# A nanobody against the strands of an EfeO-type cupredoxin-like domain

The surface this nanobody covers is a set of β-strands and adjoining loops on an EfeO-type cupredoxin-like domain-containing protein from Chromobacteriaceae. CDR3 runs along one strand, backbone to backbone, while framework residues lie across the strands nearby. Nothing here is measured: all structures and effects on binding are predicted.

Target sequence: MRTLLASALMVFAVSSYAADADSFTLNLTDKGFEPASLEVPAGKPFKVMVNNQTKKTAEFESKQLHKEKVVAAGKSVSVSFAALKAGTYNFVDEYNEDKAKGTIVAK

Starting nanobody: EVQLVESGGGLVQPGRSLTLSCAASGFTIIDYTMGWYRQAPGKQRELVAAIQGGQTYYADSVKGRFTISRDNAKNSIYLQMNSLRPEDTALYYCAASKEKTGKLYWGQGTQVTVSS

Numbering is sequential along each chain, with no antibody scheme applied. Each step mutates the best design so far.

## CDR3 along the target strand

The first step is T101Y, at a CDR3 threonine that only grazes target F24, P35, L38 and E39. Once it is in the sequence, predicted affinity is about unchanged, and the threonine stays. The tyrosine hydrogen-bonds to target E34 and rests against E34 and P35, while binder L104 gains target M49. However, binder Y37 loses its packing on target N51, binder G102 its backbone bond to target T25, and L104 its contact with target F24. The gains and losses plausibly cancel.

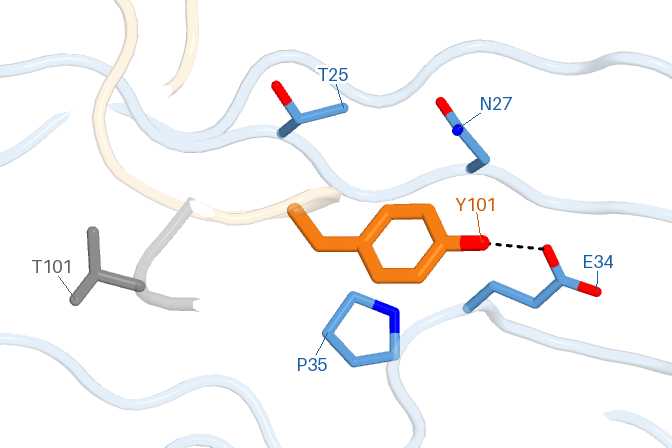
T101Y near target T25, N27, E34 and P35, with the old binder laid onto the new pose, the old side chain gray, the new orange and target residues blue. Dashes in these pictures mark polar contacts in a single prediction; a bond that most other predictions lack is treated as absent in the text.

Next is K103R, at a lysine that forms a salt bridge with target D22 and lies against F24. This variant is predicted to bind much like the best design so far and is not kept. Arginine makes both contacts too, so either long, positive side chain seems to serve.

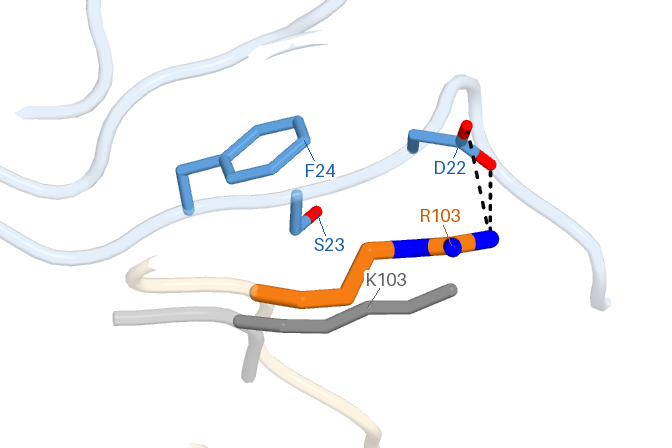
K103R beside target D22, S23 and F24.

L104G removes a side chain that sits on target S23 and F24, at a residue whose backbone pairs with that of S23. Predicted affinity is greatly diminished, and no reliable binding pose emerges. Glycine can still form backbone bonds, so I suspect the lost packing and added flexibility.

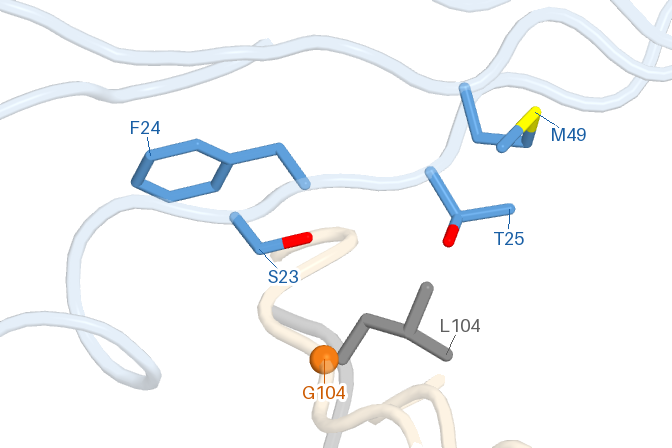
L104G with target S23, F24, T25 and M49.

## CDR2, CDR1 and the contact with target D22

Y57T shortens a CDR2 residue that leans on target Q53. The modelled binder is likely looser than the best design so far. Threonine still reaches Q53, but probably offers it less surface than the broad tyrosine ring.

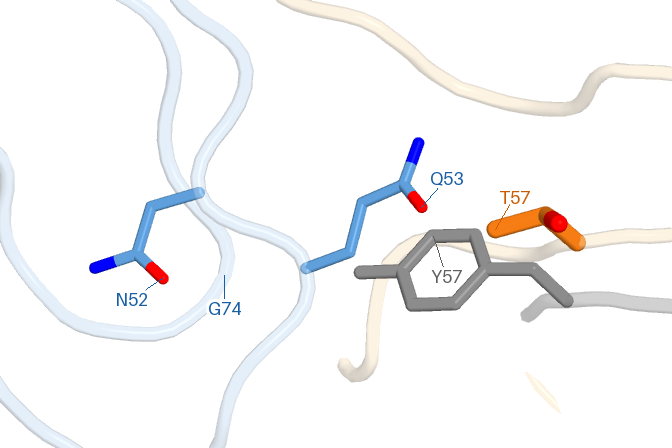
Y57T near target N52, Q53 and G74.

The next step pairs T33I, at a CDR1 position without steady target contact, with K103R, at the lysine on target D22 and F24. After these mutations, the binder shows a predicted gain in affinity, and both are carried forward. I33 brushes target N27, while R103 keeps the lysine's contacts and adds a hydrogen bond to the target S23 backbone. Since K103R alone changes little, the gain presumably comes from I33 or from the two together.

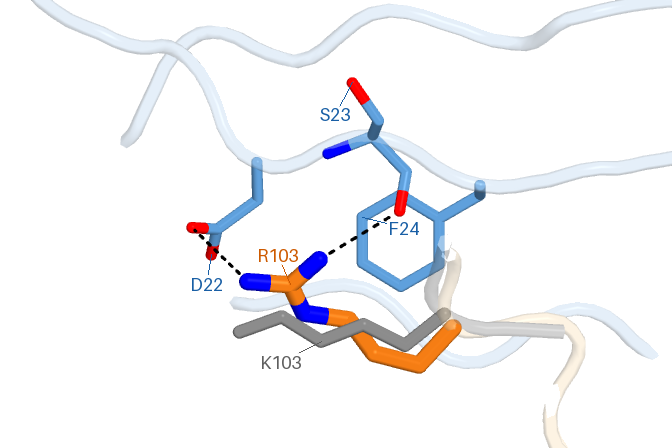
K103R, from the paired mutations, with target D22, S23 and F24.

## The middle of CDR3

K100F replaces a lysine that makes only glancing contact with target P35 and S37. Were the binder to take it on, the expected result would be a large loss of binding. The variant has no dependable pose, and the lysine's light contacts do not explain so large an effect.

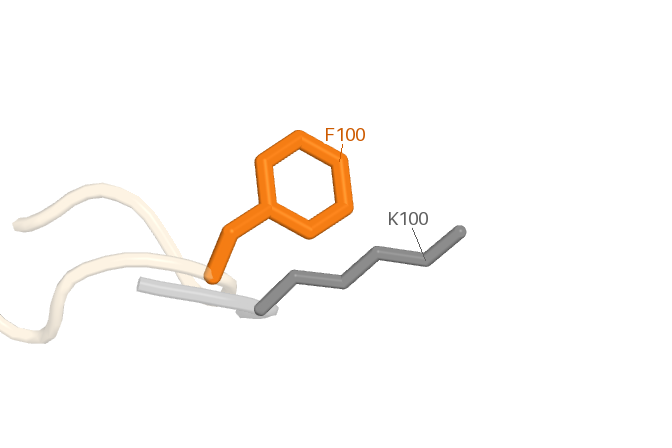
K100F, with no target residue close enough to draw.

L104Y changes the leucine that pairs with the target S23 backbone and now covers S23, F24 and T25. With tyrosine in the sequence, predicted affinity is far lower, and the complex cannot be modelled with confidence. Given the glycine result, the site seems to need a side chain of about leucine's size and shape.

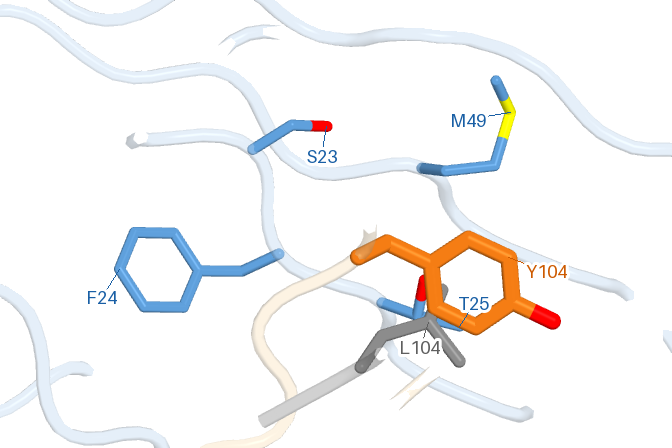
L104Y with target S23, F24, T25 and M49.

G102Q adds a side chain to the glycine whose backbone hydrogen-bonds to that of target T25. This variant is a weaker predicted binder than the best design so far. The bond survives, and glutamine even adds packing against target P35 and L38, so the contacts alone do not account for the loss. Perhaps the side chain crowds the site or strains a backbone shape that suits glycine.

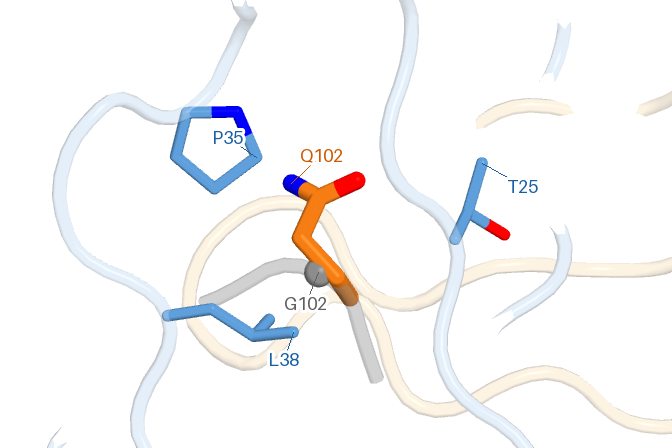
G102Q among target T25, P35 and L38.

K100L returns to the lysine that skims target P35 and S37. Computed affinity is sharply diminished, with no trustworthy pose. Both hydrophobic replacements fare badly, which suggests that lysine's charge or polarity matters, possibly to the conformation of the loop.

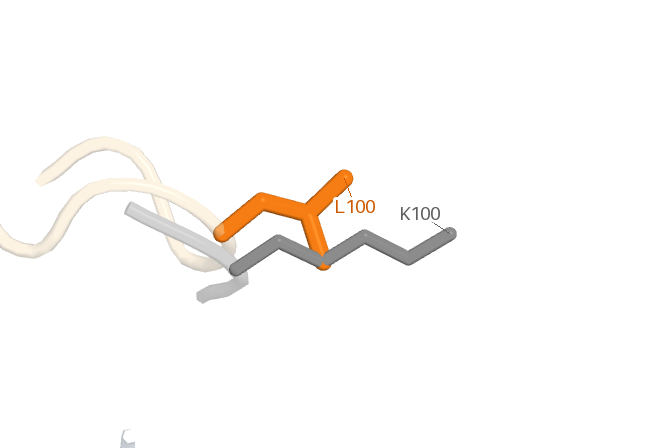
K100L, with no target residue within drawing range.

G102L puts leucine at the glycine paired with target T25. The modelled binder is likely far looser than the best design so far, and its placement is uncertain. A branched side chain may be harder still to fit here than flexible glutamine.

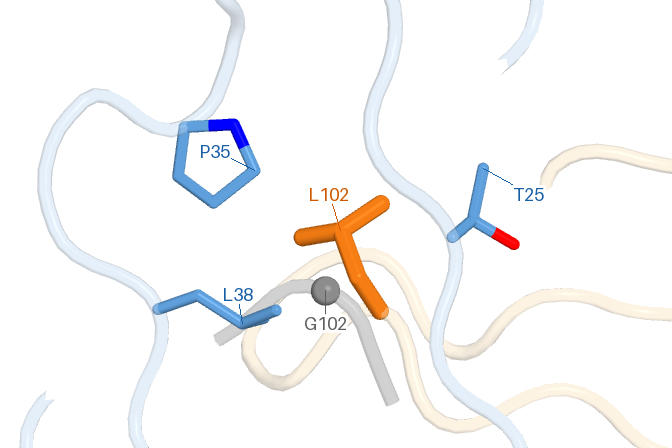
G102L among target T25, P35 and L38.

## The CDR2 periphery

Q52R changes a CDR2 glutamine that has no consistent contact with the target. After this mutation, the binder shows a predicted gain in affinity and becomes the best design so far. Arginine has no consistent contact either, so the contacts offer no explanation. Longer-range electrostatics or an effect on the nanobody's own loops is possible.

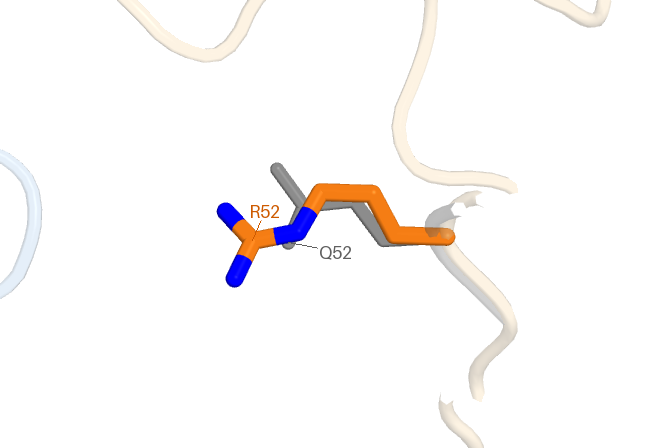
Q52R, with the old binder laid onto the new pose and no target residue close enough to draw.

## CDR3 and its base

G102I and R103H come together, replacing the glycine bonded to target T25 and the arginine that engages target D22, S23 and F24. Were the binder to take on both, the predicted result would be a severe loss of binding. No convincing pose remains. Crowding at 102 and a lost salt bridge at 103 are both plausible, but this step cannot separate them.

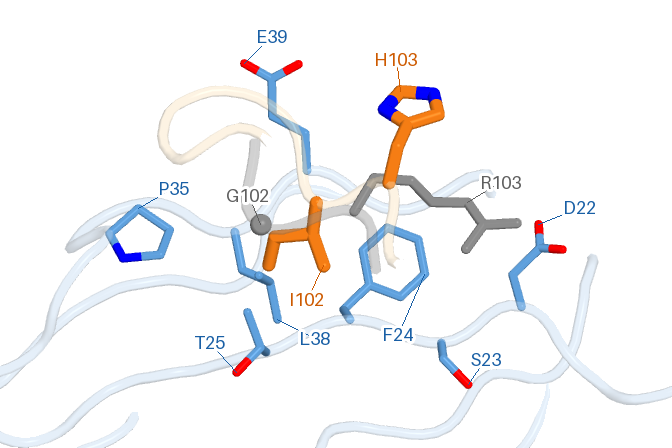
G102I and R103H laid onto the earlier design's pose, near target D22, F24, T25 and L38.

S97Y enlarges a serine that just reaches target T25. Once the tyrosine is in place, expected affinity is much lower, and the binder has no well-defined position on the target. There is probably too little room for a ring at the base of the loop.

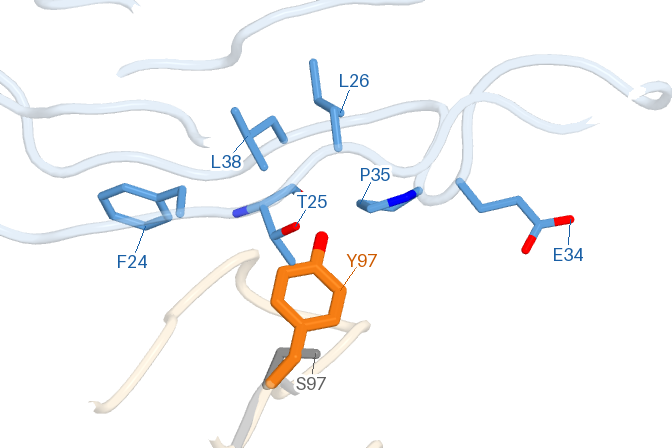
S97Y laid onto the earlier design's pose, near target F24, T25, L26 and P35.

E99P replaces a glutamate in light contact with target P35. This variant is a stronger predicted binder than the best design so far, and it is carried forward. Proline touches P35 just as lightly, so the benefit may lie in stiffening CDR3 or in removing a negative charge.

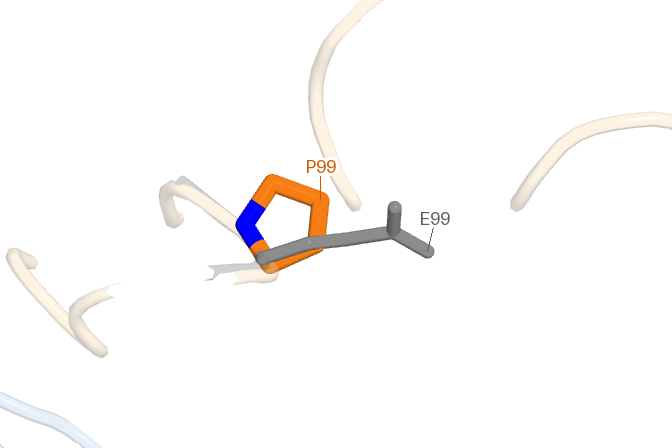
E99P, with no target residue near enough to show.

## The contacts at target D22, F24 and Q53

R103L replaces the arginine that salt-bridges target D22, lies against D22 and F24, and hydrogen-bonds to the S23 backbone. Predicted affinity is heavily diminished, and no reliable pose is found. Leucine could in principle pack against F24, but its side chain can make neither polar interaction, which is the likely cost.

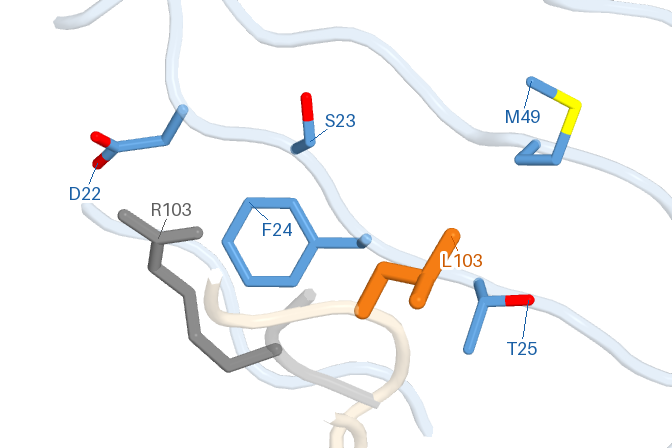
R103L laid onto the earlier design's pose, near target D22, S23 and F24.

Y57H substitutes another ring for the tyrosine resting on target Q53. The binder is predicted to be looser than the best design so far. Histidine keeps the contact, as threonine does, again suggesting that the larger tyrosine makes it better.

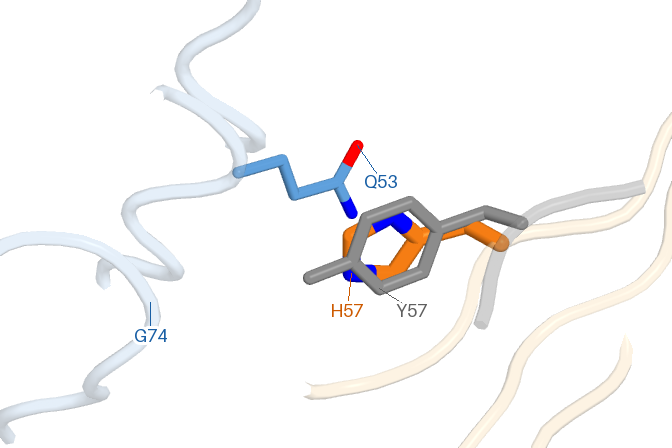
Y57H beside target Q53 and G74.

Y57G with R103I changes both the tyrosine on target Q53 and the arginine on target D22, S23 and F24. After the pair, the binder shows a large loss in computed affinity and cannot be placed confidently. Earlier steps suggest that either mutation could hurt, though their shares here are unknown.

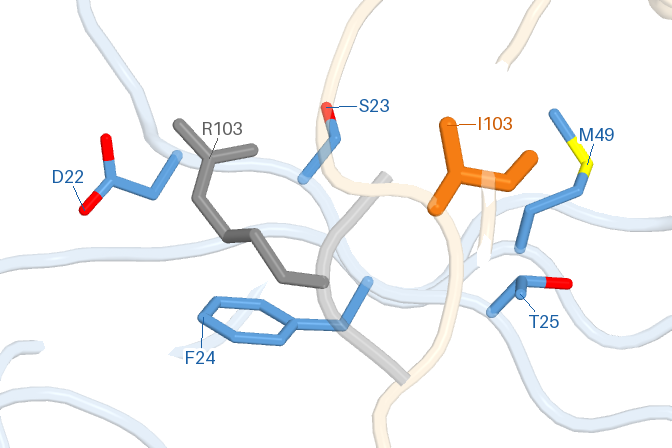
R103I, with the variant laid onto the earlier design's pose, near target D22, S23 and F24.

L104W puts tryptophan at the leucine covering target S23, F24 and T25. Were the binder to adopt it, the expected result would be a major loss of binding. As with tyrosine, no credible pose emerges, probably because the ring is too bulky to let the two backbones pair.

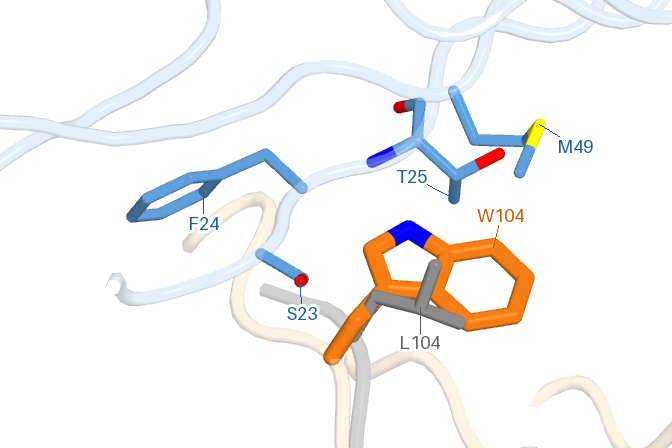
L104W laid onto the earlier design's pose, with target S23, F24, T25 and M49.

R103H now comes alone, at the arginine that engages target D22, S23 and F24. Once it is in the sequence, predicted affinity is far lower. Histidine still lies against D22 and F24, but the salt bridge and the hydrogen bond to S23 are gone, so packing alone appears insufficient. This mutation could also account for the earlier loss alongside G102I, leaving that isoleucine's own effect unresolved.

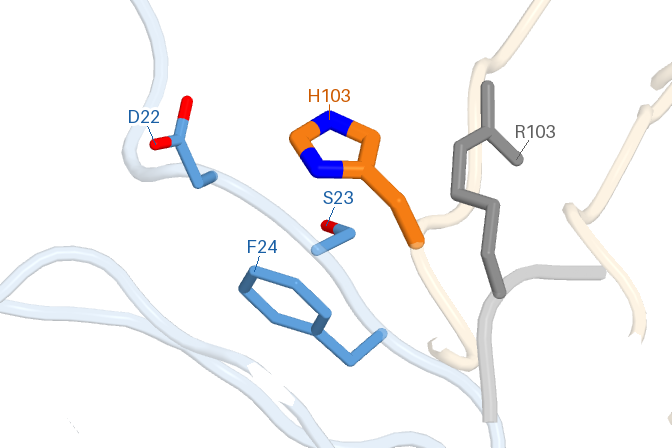
R103H beside target D22, S23 and F24.

## The whole interface

The best design overall carries T33I, Q52R, E99P and K103R. It is predicted to bind far better than the start, with a confidently modelled interface.

Final nanobody: EVQLVESGGGLVQPGRSLTLSCAASGFTIIDYIMGWYRQAPGKQRELVAAIRGGQTYYADSVKGRFTISRDNAKNSIYLQMNSLRPEDTALYYCAASKPKTGRLYWGQGTQVTVSS

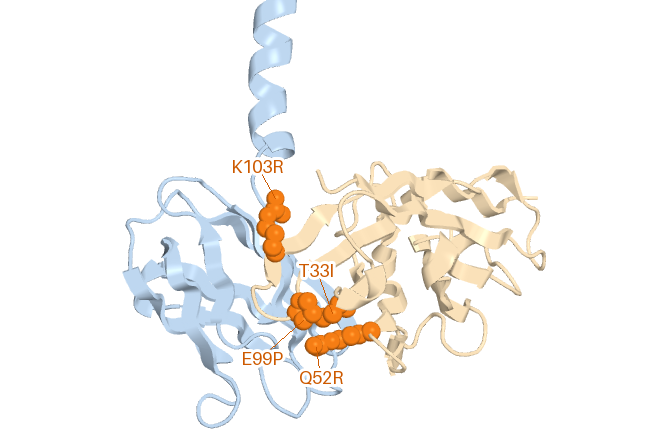
The final complex, with the target pale blue, the binder pale orange and side chains that differ from the start as orange spheres.

The predictions favor a CDR3 that pairs backbone to backbone with the target: binder T101 with target E39, G102 with T25, and L104 with S23. The framework, unvaried here, supplies much of the remaining contact. Its Y37, L47 and W106 cover the patch around target M49 and N51, and its E46 forms a salt bridge with target K75.

On the binder, the favored residues are glycine at 102, a long, positive side chain at 103 to meet target D22, leucine at 104, and tyrosine at 57 against target Q53. Proline at 99, arginine at 52, and isoleucine at 33 in company with R103 are favored too, despite little or no direct contact. The predictions argue against a bulky ring at 97, hydrophobic replacements for K100, added bulk at 102, loss of the charge at 103, glycine or large aromatics at 104, and smaller residues at 57.